Client: My target is a T2SS/T4P/T4SS family ATPase from Negativibacillus: MKTYPRLESLAEMLSPVISEKLLQQIPQKMLETVQEVRIQEGREISLVFPDRIVLLSKVTGRNGAAPVSHQQLEETFAALCEYSVHTYLPQIQNGFITTPEGHRVGIGGTAVIKDGKVSSFHKITSLNIRLAREETKLPEILKQDVFGDGLCSVLIAGAPSSGKTTLLRALALWLAKYYRVTVVDERGEIMGHPSAEREGCLDVLTGFPKHIGILQAVRTLSPQVIICDELGDRQEVEQLLQALNCGVSVVASIHAQDEEQLSRKPQYQDLYRAAAFDKVVFLSGACCPGRVRKVICCKQDKGLVKD

The starting design is a 64-residue minibinder: MSERQRRLQRYSFEYFLRQYVKYGGPAEEMRRVAAYAFKNARTLNEAGYMMLQVLNEARRRAAQ

Computed backbone of the complex, before any changes:
Amino acid sequence: MKTYPRLESLAEMLSPVISEKLLQQIPQKMLETVQEVRIQEGREISLVFPDRIVLLSKVTGRNGAAPVSHQQLEETFAALCEYSVHTYLPQIQNGFITTPEGHRVGIGGTAVIKDGKVSSFHKITSLNIRLAREETKLPEILKQDVFGDGLCSVLIAGAPSSGKTTLLRALALWLAKYYRVTVVDERGEIMGHPSAEREGCLDVLTGFPKHIGILQAVRTLSPQVIICDELGDRQEVEQLLQALNCGVSVVASIHAQDEEQLSRKPQYQDLYRAAAFDKVVFLSGACCPGRVRKVICCKQDKGLVKD
Amino acid sequence: MSERQRRLQRYSFEYFLRQYVKYGGPAEEMRRVAAYAFKNARTLNEAGYMMLQVLNEARRRAAQ
Repeated sequence: MKTYPRLESLAEMLSPVISEKLLQQIPQKMLETVQEVRIQEGREISLVFPDRIVLLSKVTGRNGAAPVSHQQLEETFAALCEYSVHTYLPQIQNGFITTPEGHRVGIGGTAVIKDGKVSSFHKITSLNIRLAREETKLPEILKQDVFGDGLCSVLIAGAPSSGKTTLLRALALWLAKYYRVTVVDERGEIMGHPSAEREGCLDVLTGFPKHIGILQAVRTLSPQVIICDELGDRQEVEQLLQALNCGVSVVASIHAQDEEQLSRKPQYQDLYRAAAFDKVVFLSGACCPGRVRKVICCKQDKGLVKD
Repeated sequence: MSERQRRLQRYSFEYFLRQYVKYGGPAEEMRRVAAYAFKNARTLNEAGYMMLQVLNEARRRAAQ
């Protein structure tokens, strides 16, 4: 059975800028590996791969070389919002939307600022579509070395585009086979929209501010593990620590390329002093998304590295 | 109605019809919802919102 390449799942939404005929001209191997589609007014569409950026015309010939018009961009944006921009306003105010399939759309343009925050966009000039990764198989080092002795609390550290969110999704699905899992997925970036084919004891809280979602999970869902993405502020750290005090394990992520970057982050320093995590997993980076570079076992008061 | 608006209306209808069927909804039901939405909504975004509420109900049913 043919798998659906991630870009093809957007075929209807992208038809104003990439016709079905053009999409069919893209080699299957490229459809399987493309990470991002960049659409900018007045320019040719480009495709982003792990190692290079390729203009669409280099793949499809002259048919792909047309500069994107403002009208095509607006029509594509409308489609990506499921023709209901108001439904997506909270996400648009953050500069991104997430499609039902989990694709992340970065919005570029002239912002309207209200109270020091982006409130809307006066004019959209670009759309950068980061394709949701097909579900990454969970590396055996995580199954065997990190979780092999049972459930524990784990911090996933990595640079942007290193595969942290995809790995969190894979862990959620795998752990849910054995444990009661709650994913606190404020923007829907980890799990995407609900699917009838999800199995196990998995609950997903979408739309809650992360600190509220953590509290709600502990109070109402009886999780054995809470999974959440990038830890950003003190409220989130405090609620995470409360969950740990209730005997709930935590799997979370943080933007840090290496041990030195991680040690300087205030939120990590607080979690370190509290002995919050049993292990820290460092990812290799954008070159090898989802690949584990290093696992550090944490013991009380021993820092990032243990012998 | 402008040419742009006619295109968006057509694309919107085709999108919601295919998505509704994908999530187990009867095609004829979405056709009726779309006809109502395009007749009664003041904007294409309002029509899209009406159809999206119906689609999201089907998505919730499929997730159970």

Where does it sit?

Consultant: Its first and third helices meet a target loop containing Glu82, Tyr83 and Ser84, along with helical target residues including Glu12, Glu75 and Val85. These structures, like the direction of every shift in binding, are computed predictions that no measurement has confirmed.

Client: What happens on changing the binder's asparagine 45 to aspartate?

Consultant: Asn45, in helix 3, rests against the target's Val85 and hydrogen-bonds to its backbone. The candidate underperforms the start in silico and has no reliable pose. Losing the amide or adding charge may be unfavorable in this particular sequence. The start remains the working design.

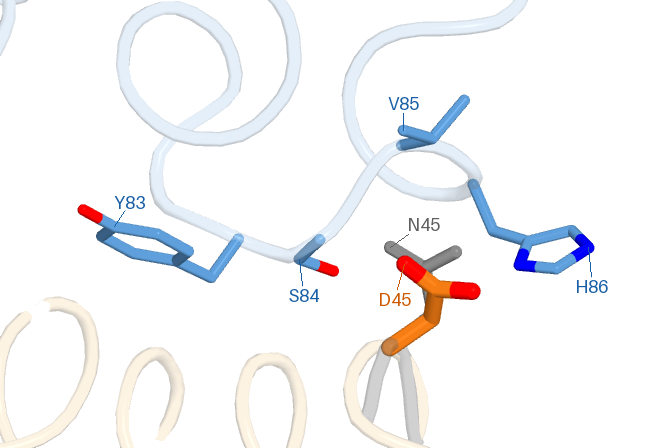
Asparagine 45 to aspartate, overlaid on the earlier pose near target Val85 and His86, with the old side chain gray, the new one orange and target residues blue. Only one of the repeated predictions is pictured each time, with dashes for its possible hydrogen bonds; a bond that most other predictions lack is treated as absent in the text.

Client: How about arginine 4 to phenylalanine with glutamine 64 to methionine?

Consultant: Arg4, in helix 1, forms a salt bridge with the target's Glu74, while Gln64 lies in a loop without lasting target contact. This pair underperforms in silico, and its placement is uncertain. An aromatic ring may suit that polar patch poorly, but the two effects cannot be separated.

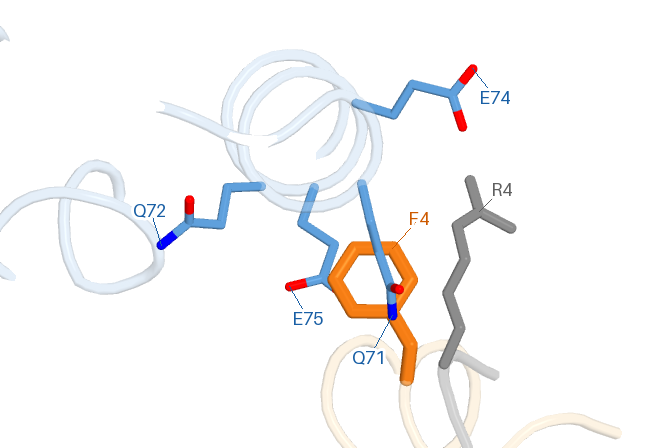
Arginine 4 to phenylalanine, overlaid on the earlier pose near target Gln71, Glu74 and Glu75.

Client: And arginine 4 to serine?

Consultant: That gives up the same bridge to target Glu74. The candidate outperforms the start by a wide margin in silico and becomes the working design. Ser4 only brushes the target's Gln71 and Glu75, which hardly explains so large a gain. Perhaps a small polar side chain lets the helix settle where arginine or phenylalanine would crowd it.

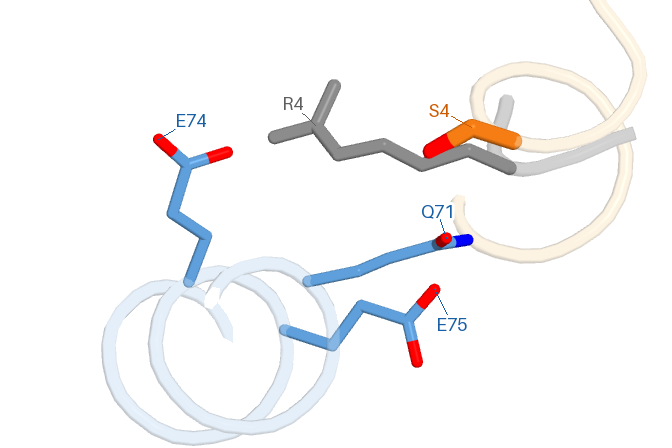
Arginine 4 to serine, beside target Gln71, Glu74 and Glu75.

Client: What does phenylalanine 16 to isoleucine do?

Consultant: Phe16, in helix 1, lies against the target's Tyr83. In silico, the change falls far short, underperforming the working design. No dependable pose emerges, but branched isoleucine probably cannot reproduce the reach and flat face that a ring offers tyrosine.

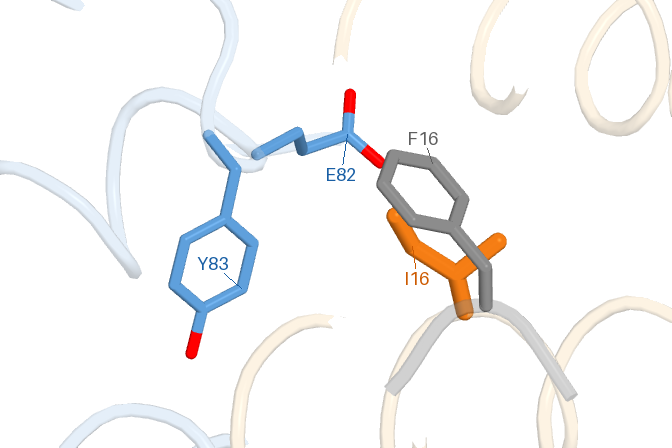
Phenylalanine 16 to isoleucine, superimposed on the earlier pose by target Glu82 and Tyr83.

Client: Suppose I combine phenylalanine 16 to leucine with leucine 52 to lysine?

Consultant: Phe16 touches target Tyr83, and Leu52, in helix 3, nestles against target Glu82 and Thr87. The combination heavily underperforms in silico and cannot be placed with confidence. Lysine might look suited to a neighboring glutamate, but both changes alter existing packing, and either could be responsible.

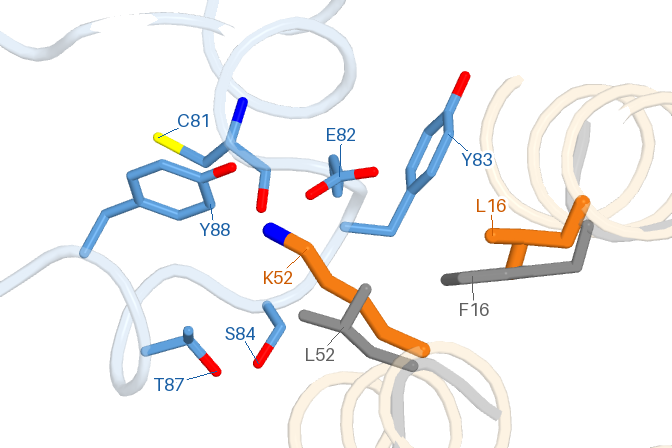
Phenylalanine 16 to leucine and leucine 52 to lysine, overlaid on the earlier pose near target Glu82, Tyr83 and Thr87.

Client: What about leucine 8 to glutamate?

Consultant: In the working design, Leu8 of helix 1 leans on the target's Glu75. Glutamate here underperforms by a long way in silico, with no trustworthy pose. The likely trouble is that a nonpolar contact gives way to two negative charges side by side.

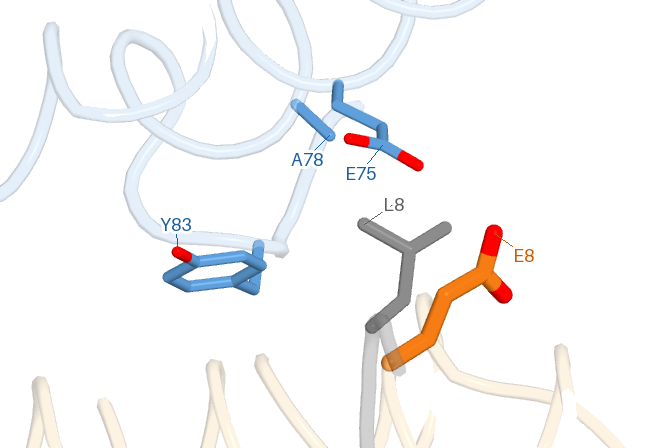
Leucine 8 to glutamate, set on the earlier pose beside target Glu75, Ala78 and Tyr83.

Client: How does asparagine 45 to glutamate fare?

Consultant: Asn45 now contacts the target's Ser84 and Val85, with hydrogen bonds to the Val85 backbone and to target His86. The candidate greatly underperforms in silico. Its position is unresolved, though the longer side chain may overshoot these closely spaced partners.

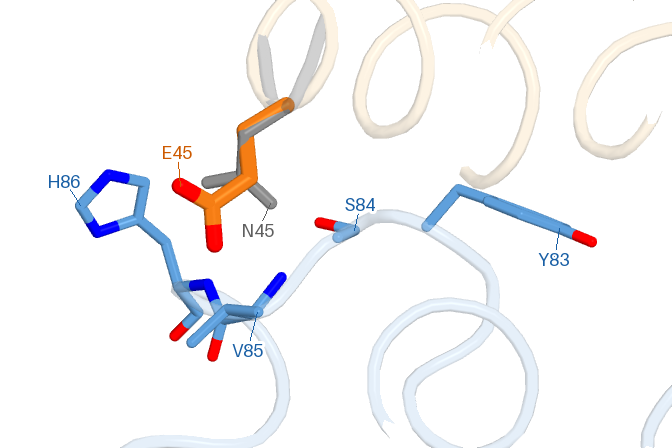
Asparagine 45 to glutamate, overlaid on the earlier pose at target Ser84, Val85 and His86.

Client: And changing arginine 18 to tyrosine?

Consultant: Arg18 extends from helix 1 to lie along the target's Glu12 and form a salt bridge. In silico this candidate underperforms sharply, and no clear arrangement is predicted. Tyrosine supplies bulk without positive charge, so the ion pair probably matters.

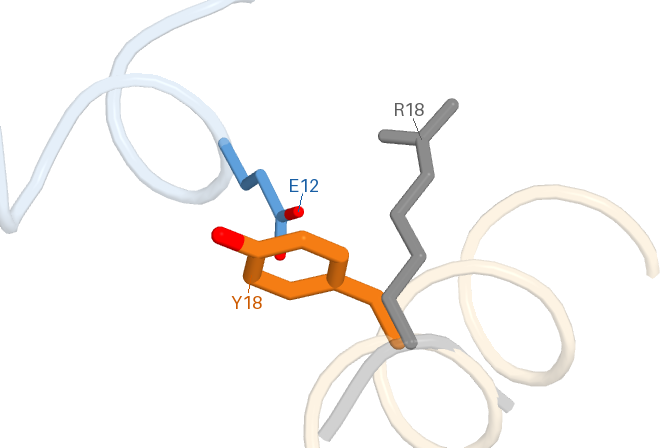
Arginine 18 to tyrosine, superimposed on the earlier pose next to target Glu12.

Client: What of serine 12 to alanine together with glutamine 19 to phenylalanine?

Consultant: Both are in helix 1, where Ser12 meets target Tyr83 and Gln19 grazes target Glu12. Together the changes underperform by a large margin in silico, leaving the pose uncertain. A hydrophobic ring beside the glutamate could be costly, although this candidate isolates neither change.

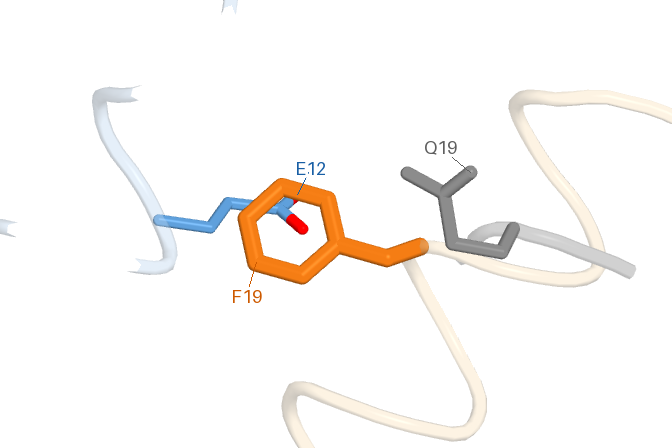
Glutamine 19 to phenylalanine, overlaid on the earlier pose near target Glu12.

Client: What happens with leucine 52 to histidine?

Consultant: Leu52 provides the packing against target Glu82 and Thr87. Its replacement strongly underperforms in silico. His52 touches Glu82 and even hydrogen-bonds to it, but the Thr87 contact disappears. Elsewhere, binder Phe16 loses target Tyr83, and binder Asn45 loses target Ser84. One new hydrogen bond apparently cannot repay disturbed packing across both helices.

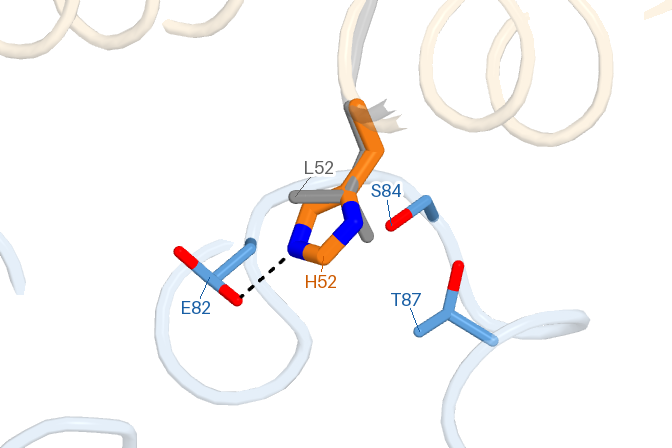
Leucine 52 to histidine, with the old binder overlaid on the new pose, near target Glu82, Ser84 and Thr87.

Client: How about serine 12 to tyrosine plus leucine 55 to histidine?

Consultant: Ser12 sits against target Tyr83, while Leu55, in helix 3, just reaches target Glu82. The pair underperforms severely in silico and yields no convincing pose. There may be too little room for tyrosine at position 12, but the histidine could also contribute.

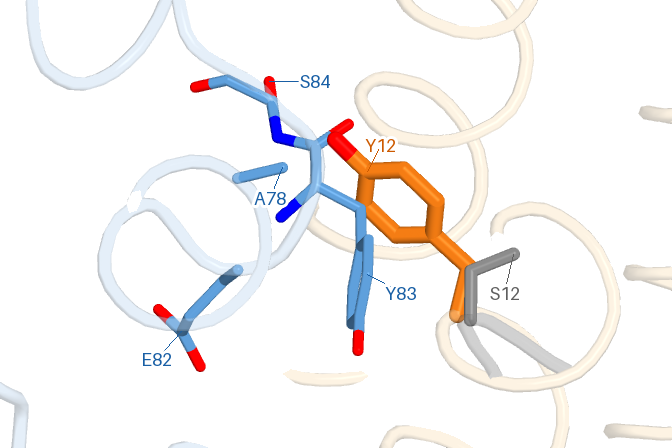
Serine 12 to tyrosine, set on the earlier pose among target Ala78, Glu82 and Tyr83.

Client: And serine 12 to alanine with phenylalanine 13 to tyrosine?

Consultant: Ser12 contacts target Tyr83, whereas its helix 1 neighbor Phe13 has no consistent target partner. This candidate outperforms the working design in silico, so both changes join Ser4. Ala12 keeps the Tyr83 contact, Tyr13 still lacks a partner, and binder Tyr11 loses its contact with Tyr83. The contacts do not explain the gain. Alanine's preference for helices might help, but neither change can take sole credit. The result does cast suspicion on Phe19 in the earlier pairing with Ala12.

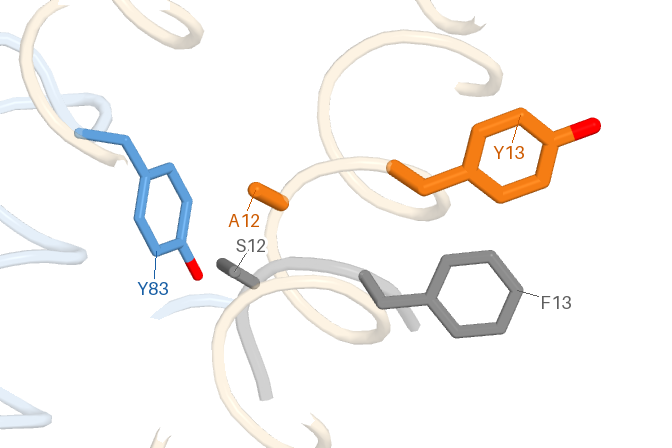
Serine 12 to alanine and phenylalanine 13 to tyrosine, shown with target Tyr83.

Client: What does lysine 22 to methionine do?

Consultant: Lys22, in helix 1, makes only glancing contact with the target's Tyr4 and Glu101. Methionine greatly underperforms in silico, without a reliable pose. Such light contacts do not account for that, though lysine's charge may attract the acidic surface from a distance.

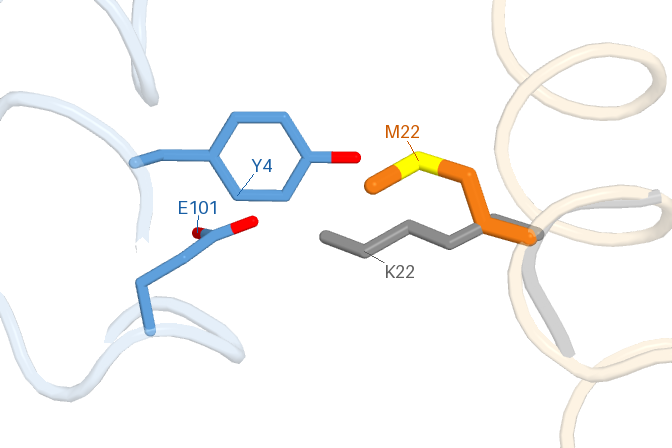
Lysine 22 to methionine, overlaid on the earlier pose near target Tyr4 and Glu101.

Client: Suppose I pair leucine 8 to tryptophan with tyrosine 11 to valine?

Consultant: At this stage Leu8 rests on target Glu75 and Tyr83, and Tyr11, a helical turn along, on target Pro16. In silico, the pair underperforms. Trp8 retains Tyr83 but not Glu75, while Val11 gives up Pro16 and merely skims Tyr83. Reduced packing at either position could explain it.

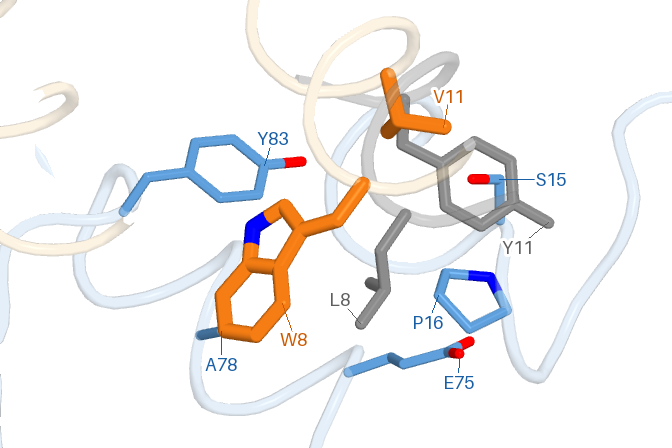
Leucine 8 to tryptophan and tyrosine 11 to valine, beside target Pro16, Glu75 and Tyr83.

Client: What about asparagine 45 to aspartate in the current working design?

Consultant: Here Asn45 touches target Val85 and hydrogen-bonds to its backbone. This time aspartate outperforms asparagine in silico and is carried forward. Asp45 lies against target Ser84 and Val85 and hydrogen-bonds to the backbone of Val85 and His86, while binder Tyr11 regains target Tyr83. A carboxylate is well suited to accepting bonds from backbone amides. Since the same change hurts the starting design, the changes at positions 4, 12 and 13 may have created a more favorable geometry for it.

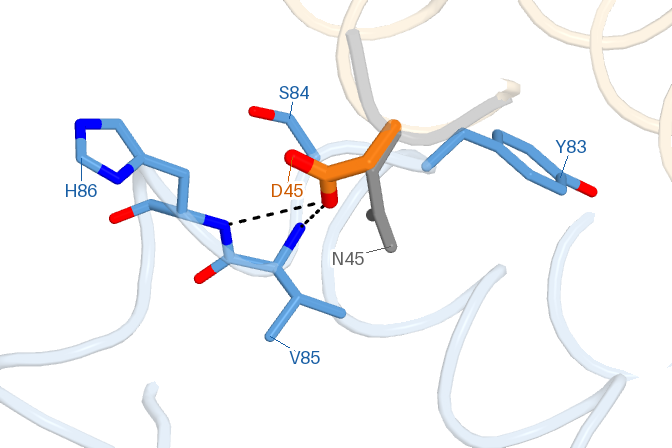
Asparagine 45 to aspartate, beside target Ser84, Val85 and His86.

Client: And tyrosine 11 to asparagine with arginine 18 to proline?

Consultant: Tyr11 now spans target Pro16 and Tyr83, and Arg18 keeps its salt bridge to target Glu12. The candidate underperforms by a wide margin in silico and has no well-defined placement. It removes a ring and a charge, and proline may also distort helix 1, so several causes are plausible.

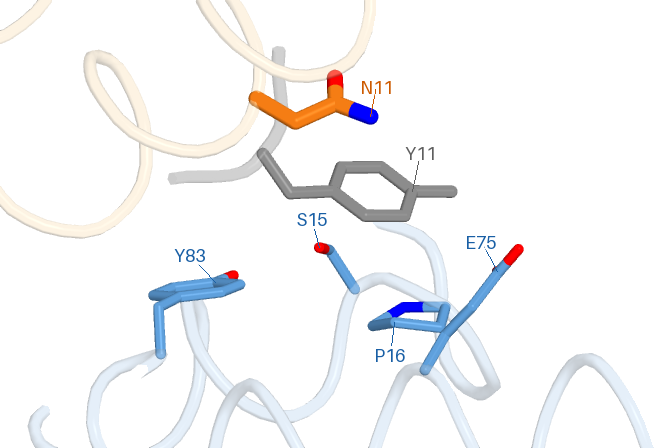
Tyrosine 11 to asparagine, overlaid on the earlier pose near target Pro16 and Tyr83.

Client: Which design comes out best overall?

Consultant: The one carrying Ser4, Ala12, Tyr13 and Asp45, which far outperforms the start in silico and has a confidently predicted interface: MSESQRRLQRYAYEYFLRQYVKYGGPAEEMRRVAAYAFKNARTLDEAGYMMLQVLNEARRRAAQ

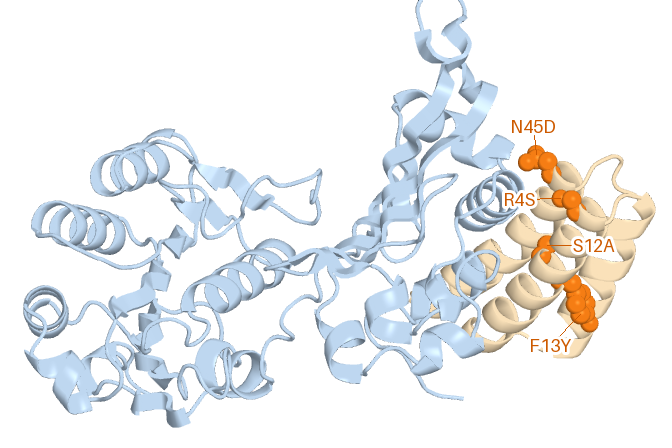
The whole final complex, with the target pale blue, the binder pale orange and side chains that differ from the start as orange spheres.

Client: So what does this target want from a binder?

Consultant: The predictions favor close packing around the target's Tyr83, supplied by the binder's aromatic Tyr11, Tyr15 and Phe16 and its small Ala12. Tyr15 also touches target Met13 and hydrogen-bonds to target Glu82. Leucine is preferred at binder position 8, against target Glu75, and at 52, against target Glu82 and Thr87.

Around that core, positive charges meet the target's glutamates: binder Arg7, Arg18 and Arg59 pair with Glu75, Glu12 and Glu82 respectively, and binder Lys22 is worth keeping. Arg7, Tyr15 and Arg59 are never varied, so their roles rest on modelled contacts alone. Binder position 4 favors small, polar serine, which in the final model hydrogen-bonds to target Gln71 and Glu75. Position 45 favors a short hydrogen-bond acceptor facing the target backbone, with aspartate preferred only alongside the other retained changes.

For predicted binding, avoid glutamate at binder positions 8 and 45, histidine at 52, and loss of the ring at 16 or the positive charge at 18 or 22. Bulky rings at 4, 12 and 19 and proline within helix 1 also look unfavorable, though that evidence comes only from paired changes.